# Binder design against a PH domain-containing protein from Pantoea

The target was a PH domain-containing protein from Pantoea, and the sequence modelled may be one domain of it.

Target sequence: MSVSQASAGGKSVAEWVESLEKQAANRSDANWHRGLKNSTKIALEKINGAFDAKWISAEESLNLKQRVYSVQDKLIELALW

Starting design, a minibinder of 67 residues: SNLSPEERADVLDIMKDYFKGQIELTEFYADPNDPDAVELLDLLHAGDEKEMPRIRELVKKVRAANQ

This is the structural model for those sequences.
């Protein structure tokens, strides 16, 4: 069974996190912070869902969450110093 | 800085979520007797935005110790 079959909508959780990291690097939209706030919340929800469905382990889910928290850290740093 | 009130509110919401997440990670991975982890948890629970530079430093130290 492929990871894409386990990911409703065809994008794996890891691909969601990668996409989020790329969005964080491109802050040209006037509402970039609101978009990234919403996208980081969605990513955390998808990680939890994949863990609840047994598609990823607890350790994998926390590693993916750590990547999301690193994006949040970058947004805070760029906004507040 | 250059942030509007709305932009600042969005960033502060991100910061609250970040603090909750770092508590979760630290409680799961860190040695409860590591003094850096103890200080980090105290600062995260206090939730003071002014402590962000110290929090960032402690996150690096604590995560490095867990490898």
């Amino acid at each position: 069974m492929s990871v894409s079959q386990a990911s409703a909508g065809g994008k794996s959780v890891a691909e969601w996190v990668e996409s989020l990291e790329k969005q964080a690097a491109n802050r040209s939209d006037a509402n970039w912070h609101r978009g990234l706030k919403n996208s980081t919340k969605i990513a955390l929800e998808k990680i939890n869902g994949a863990f609840d469905a047994k598609w990823i382990s607890a350790e994998e889910s926390l590693n993916l969450k750590q990547r999301v928290y690193s994006v949040q850290d970058k947004l805070i740093e760029l906004a507040l110093w | 800085s250059n942030l509007s009130p709305e932009e600042r509110a969005d960033v502060l919401d991100i910061m609250k979520d970040y603090f909750k997440g770092q508590i979760e990670l630290t409680e799961f991975y860190a040695d409860p007797n590591d003094p850096d982890a103890v200080e980090l948890l105290d600062l995260l629970h206090a939730g003071d935005e002014k402590e962000m530079p110290r929090i960032r430093e402690l996150v690096k130290k604590v995560r490095a110790a867990n490898q």

All structures, and the effect of every sequence change, were computed with a structure prediction model; none were measured.

## The middle of helix 1

The starting design served as the first parent, the term used here for the best design so far. Judged against it, Leu25Phe, a change midway along the binder's helix 1, was predicted to confer strongly diminished binding, and the parent was kept. Leu25 had packed against the target's Leu62, Gln66 and Tyr69. Phe25 could not be placed reliably, so its own contacts are unknown. Phenylalanine is larger and flatter than leucine, and possibly did not fit the space between these residues.

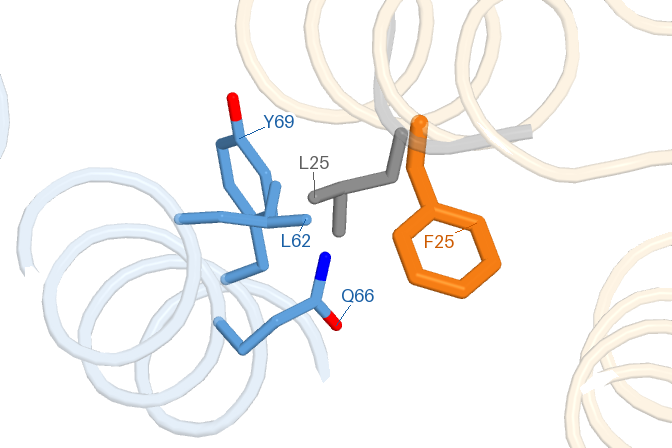
The Leu25Phe change in close-up, with the old side chain in gray, the new one in orange and the target's Leu62, Gln66 and Tyr69 in blue. These views use one predicted model apiece and draw its polar contacts as dashes; the text follows the consensus of the predictions, so the two can differ.

The next design changed Gln22, one helical turn before Leu25. The binding call for Gln22Lys against the target was a large predicted loss, and the parent stayed in place. Gln22 had only grazed the target's Tyr69, and the model gave no dependable position for Lys22. The change put a positive charge where there had been a neutral side chain, which may have been unwelcome, but so slight a contact does not explain so large an effect.

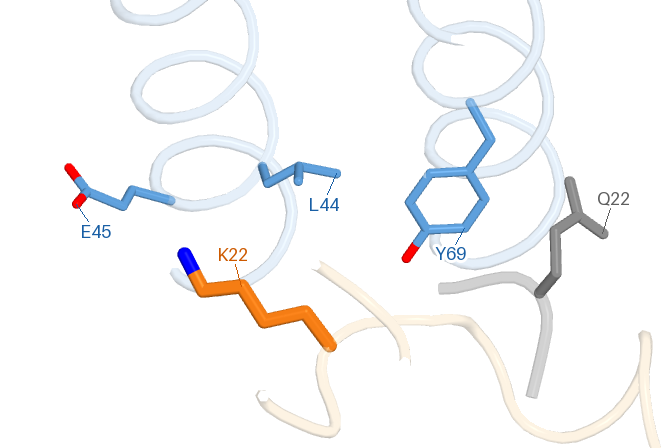
Close-up of Gln22Lys, laid onto the earlier design's pose, with the target's Leu44, Glu45 and Tyr69.

Tyr18 lies one turn earlier again on helix 1. The Tyr18Met design was predicted to bind the target far worse than the parent, which was therefore retained. In the parent, Tyr18 had packed on the target's Tyr69, Gln72, Asp73 and Ile76, a mixture of greasy and polar neighbours. Where Met18 would sit remained uncertain. Methionine is also greasy but has neither an aromatic ring nor a hydroxyl group, and the loss of one or both probably mattered here.

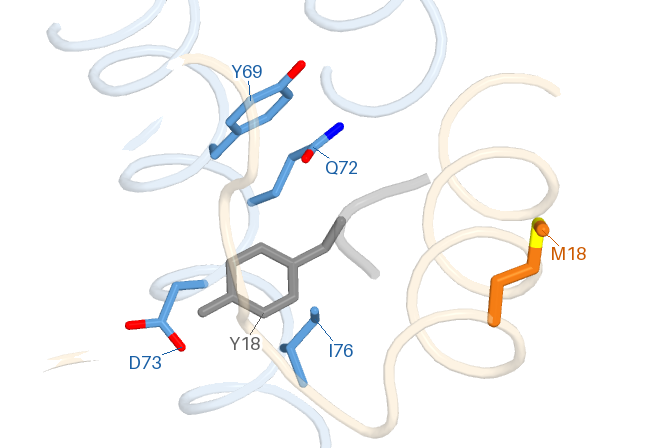
Close-up of Tyr18Met, laid onto the earlier design's pose, with the target's Tyr69, Gln72, Asp73 and Ile76.

## The start of helix 1

With Glu7Ser, a change in the first turns of helix 1, the target was predicted to associate much less readily than with the parent, so the change was dropped. Glu7 had packed against the target's His33. No trustworthy contacts could be assigned to Ser7. Serine is shorter and carries no charge, so it probably could not replace the acidic side chain beside His33.

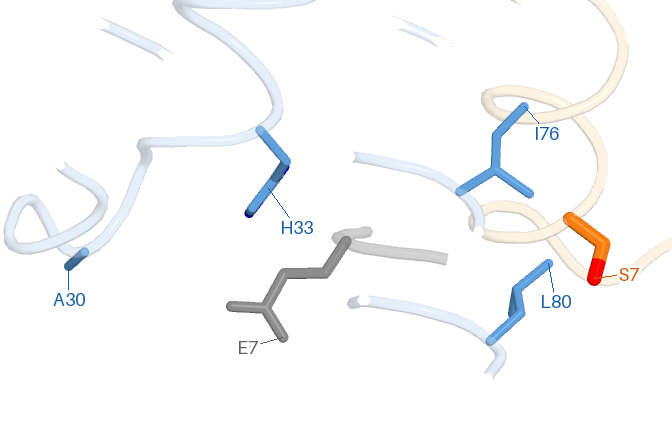
Close-up of Glu7Ser, laid onto the earlier design's pose, with the target's Ala30, His33, Ile76 and Leu80.

Judged against the same parent, Arg8Met, at the neighbouring position, was predicted to confer strongly diminished binding and was not carried forward. Arg8 had scarcely met the target, coming near only Leu80, and the placement of Met8 was unclear. A greasy methionine might have been expected to suit a leucine, so the contacts do not account for this result.

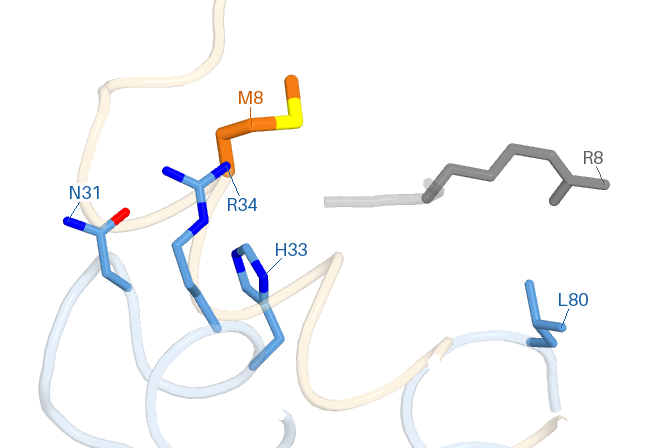
Close-up of Arg8Met, laid onto the earlier design's pose, with the target's Asn31, His33, Arg34 and Leu80.

## The end of helix 1 and the facing side of helix 3

The next design combined Tyr29Arg, near the end of helix 1, with Arg56Asn, on helix 3. The binding call for the pair against the target was a large predicted loss, and the parent was unchanged. Tyr29 had packed on the target's Leu62, while Arg56 had packed on Asp73 and Glu77 and formed a salt bridge with Asp73. Neither new side chain was reliably positioned. The pair exchanged an aromatic ring for a charge beside a leucine and removed a positive charge beside two acids. Either could have done harm, and this design cannot separate them.

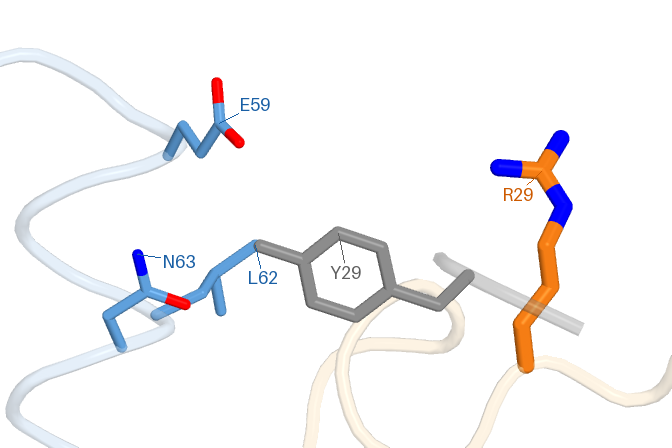
Close-up of Tyr29Arg, laid onto the earlier design's pose, with the target's Glu59, Leu62 and Asn63.

## Helix 1 beside Tyr69

Gly21 sits on helix 1 close to the target's Tyr69, which it only just touched. The Gly21Trp design was predicted to bind the target far worse, and the parent was retained. Trp21 did find partners, packing on the target's Leu44, Asn48 and Lys65. Elsewhere, however, Ile14 no longer packed on Ile76, nor Arg56 on Asp73. Replacing the smallest residue with the largest probably disturbed the fit of the rest of the binder.

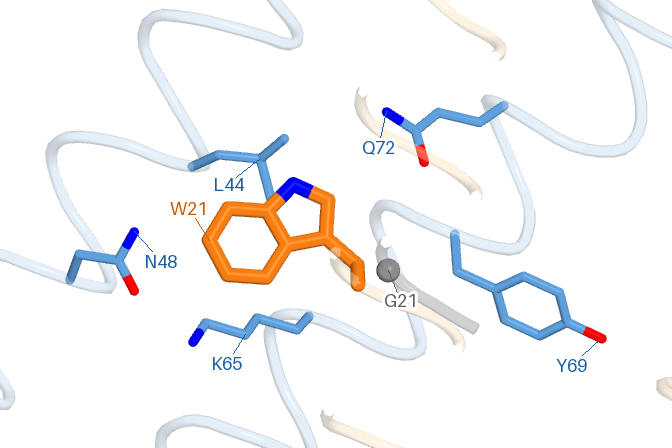
Close-up of Gly21Trp with the target's Leu44, Asn48, Lys65, Tyr69 and Gln72.

A second change at Leu25 went in the opposite direction in size. With Leu25Val, the target was predicted to associate much less readily than with the parent, and leucine was kept. The contacts at stake were again those with the target's Leu62, Gln66 and Tyr69, and Val25 had no dependable placement. Valine is greasy but shorter than leucine. Taken with Leu25Phe, this suggests that the size of the side chain mattered here, not just its greasiness.

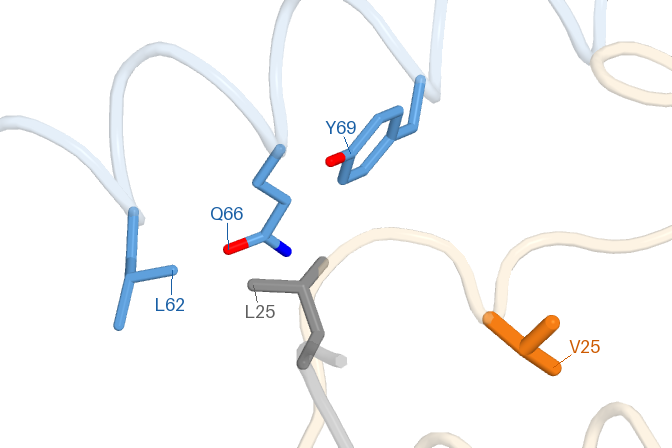
Close-up of Leu25Val, laid onto the earlier design's pose, with the target's Leu62, Gln66 and Tyr69.

## The outer side of helix 1 and the end of helix 3

Two changes were then made together: Phe19Met on helix 1 and Arg63Lys late in helix 3. Judged against the parent, the pair was predicted to confer improved binding, and this design became the new parent. Neither Phe19 nor Met19 held a lasting contact with the target. Arg63 had just reached Gln66; Lys63 lightly touched Gln66 and Ser70. Elsewhere, Pro53 now packed on Leu80, while Asp10 lost its packing on His33 and Arg56 its packing on Asp73. These mixed shifts do not clearly explain the gain, which cannot be assigned to either change.

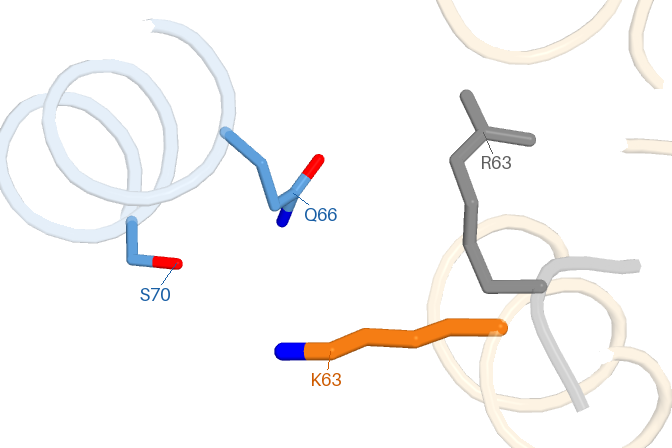
Close-up of Arg63Lys with the target's Gln66 and Ser70.

## The aromatic residues near Leu62

The binding call for Phe28Tyr, near the end of helix 1, against the target was a predicted gain, and the change was carried into the next parent. Both Phe28 and Tyr28 packed on the target's Leu62. At the other end of the helix, Asp10 began to pack on Arg34, while Glu6 lost both its packing and its salt bridge with that residue. Tyrosine keeps the aromatic ring and adds a polar hydroxyl, which may suit a partly exposed position, although the contacts show no new role for it.

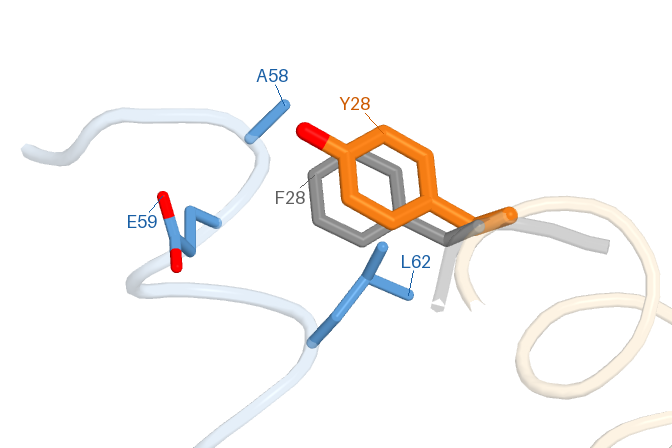
Close-up of Phe28Tyr with the target's Ala58, Glu59 and Leu62.

At the adjacent position, the Tyr29Gln design was predicted to bind the target far worse than this new parent, which was kept. Tyr29 had packed on the target's Leu62, and the model did not settle on a location for Gln29. Glutamine is polar and has no ring, so it was probably a poor partner for leucine. Here the change stood alone, so the loss belongs to position 29.

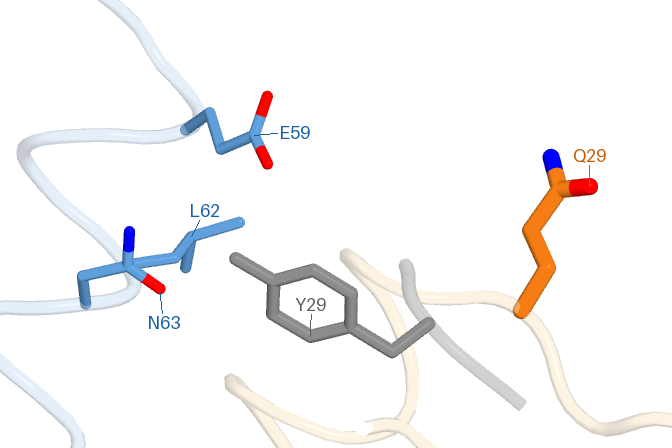
Close-up of Tyr29Gln, laid onto the earlier design's pose, with the target's Glu59, Leu62 and Asn63.

## Helix 3 at Asp73 and Glu77

With Arg56His on helix 3, the target was predicted to associate much less readily than with the parent, and arginine was retained. Arg56 had formed a salt bridge with the target's Asp73 and packed on Glu77. His56 packed on Asp73 and hydrogen-bonded to it, but the salt bridge and the contact with Glu77 were gone. Leu3 gained packing on His33, and Tyr18 a hydrogen bond to Asp73, without offsetting the loss. Histidine is shorter and usually largely uncharged at neutral pH, so it probably answered the two acids less well.

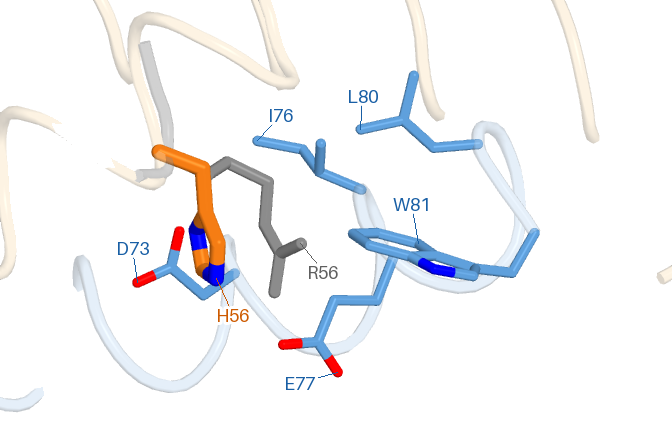
Close-up of Arg56His with the target's Asp73, Ile76, Glu77, Leu80 and Trp81.

The following design joined Asp17Gln, on helix 1, to Arg56Lys. Judged against the parent, the pair was predicted to confer strongly diminished binding, and neither change was kept. Asp17 had formed a salt bridge with the target's Lys41, and Arg56 had its usual contacts with Asp73 and Glu77. Both new side chains lacked a reliable position. Glutamine has no charge to offer Lys41, a plausible cause, whereas lysine keeps the positive charge at position 56. The two effects remain unseparated.

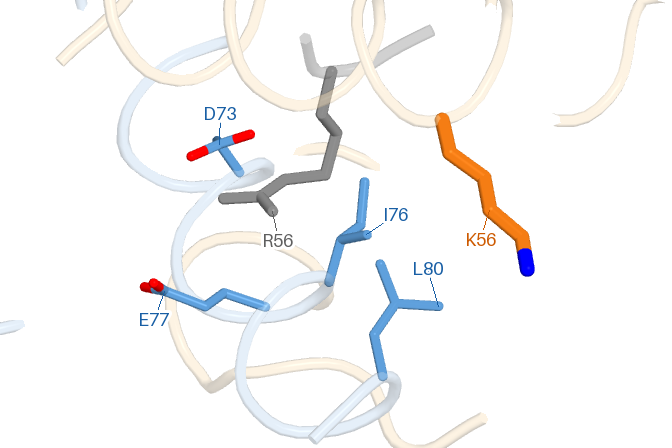
Close-up of Arg56Lys, laid onto the earlier design's pose, with the target's Asp73, Ile76, Glu77 and Leu80.

Arg56Asn was next made on its own. The binding call for it against the target was a large predicted loss, leaving the parent as it was. Asn56 only skimmed Asp73, and the salt bridge and the packing on Glu77 disappeared. Glu6 regained its packing and salt bridge with Arg34, but Glu7 left His33 and Asp13 lost its salt bridge with Lys41. Asparagine is short and neutral, and so probably a weak partner for the acids.

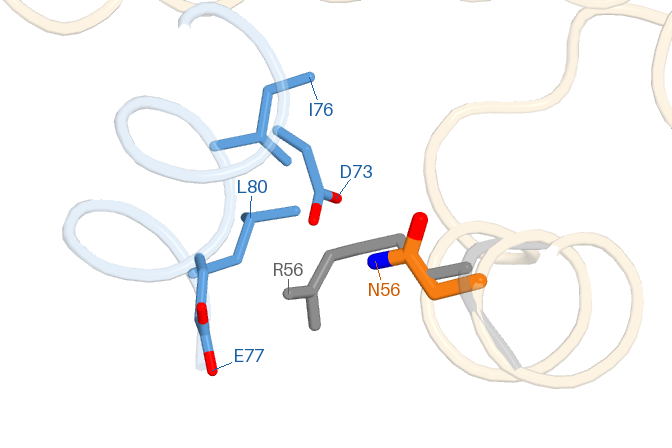
Close-up of Arg56Asn with the target's Asp73, Ile76, Glu77 and Leu80.

## Helix 1 from Asp13 to Tyr29

Met15Phe and Tyr29Phe, both on helix 1, were combined in one design. It was predicted to bind the target far worse, and the parent was kept. The listed contacts survived, with Phe15 on the target's Ile76 and Phe29 on Leu62, but the binder as a whole shifted on the target. A bulkier residue at 15 or the missing hydroxyl at 29 may have contributed; the design does not show which.

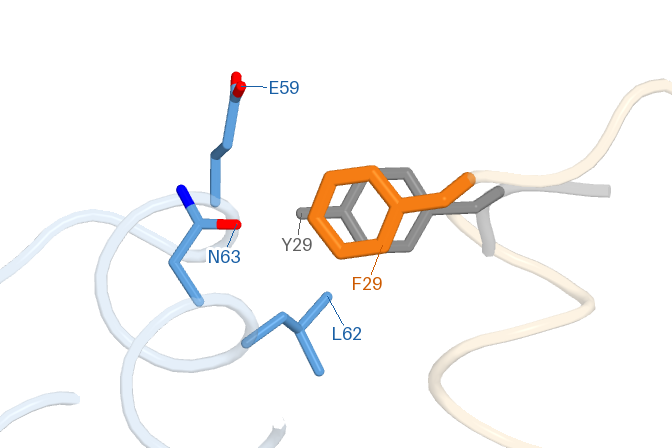
Close-up of Tyr29Phe with the target's Glu59, Leu62 and Asn63.

With Asp13Glu, in the first half of helix 1, the target was predicted to associate more readily than with the parent, and the change was adopted. Asp13 had packed on the target's Lys37 and formed salt bridges with Lys37 and Lys41. Glu13 kept all of these and also packed on Lys41, while Leu3 gained packing on His33. Glutamate carries the same charge on a longer side chain, which probably helped it to engage both lysines.

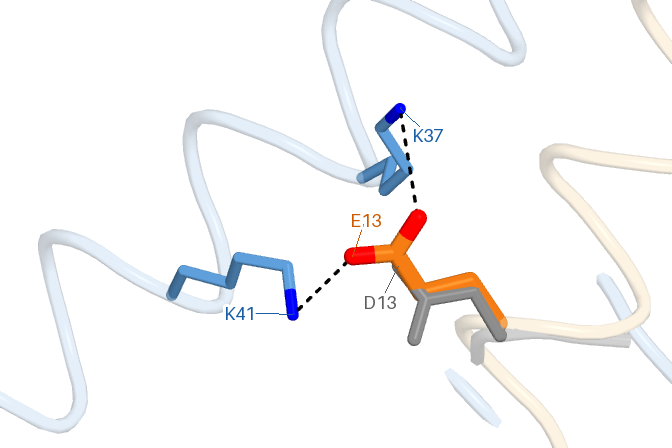
Close-up of Asp13Glu with the target's Lys37 and Lys41.

## The final design

The Asp13Glu design was the best overall, and was predicted to bind far better than the starting design. It also carried Phe19Met, Arg63Lys and Phe28Tyr.

Final design: SNLSPEERADVLEIMKDYMKGQIELTEYYADPNDPDAVELLDLLHAGDEKEMPRIRELVKKVKAANQ

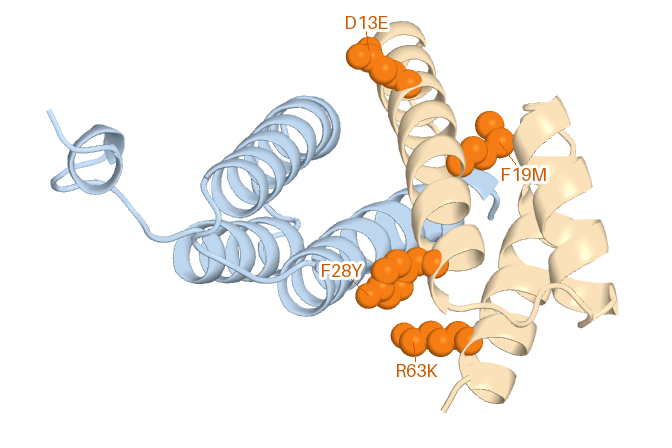
The whole final complex, with the target in pale blue, the binder in pale orange and the side chains that differ from the start as orange spheres.

## What this target wants from a binder

The predictions favored a helix 1 that set acids against the target's basic patch. Asp10, Glu13 and Asp17 formed salt bridges there with Arg34, Lys37 and Lys41, and glutamate was preferred to aspartate at 13. Glu7 belonged beside His33. Further along, Glu24 paired with Lys65, though it was never varied.

Between the charges, the target wanted well-fitted greasy and aromatic side chains. Leucine was favored at 25 over both a larger and a smaller residue, and tyrosine at 18 over methionine. Tyrosine was also favored at 28 over phenylalanine. At 29 it outdid glutamine; arginine and phenylalanine failed there too, but only alongside other changes. Val11, Ile14, Met15 and Met52 covered the greasy stretch from Leu75 to Leu80, and of these only Met15 was varied, never alone.

On helix 3, arginine at 56 was favored opposite Asp73 and Glu77. Histidine and asparagine each lost alone, while lysine was tried only together with the loss of Asp17 and remains unresolved.

The predictions advised against tryptophan at Gly21, and against assuming that positions with little contact are free to change, since Gln22Lys and Arg8Met both lost heavily. The gain from Phe19Met with Arg63Lys is best treated as belonging to the pair.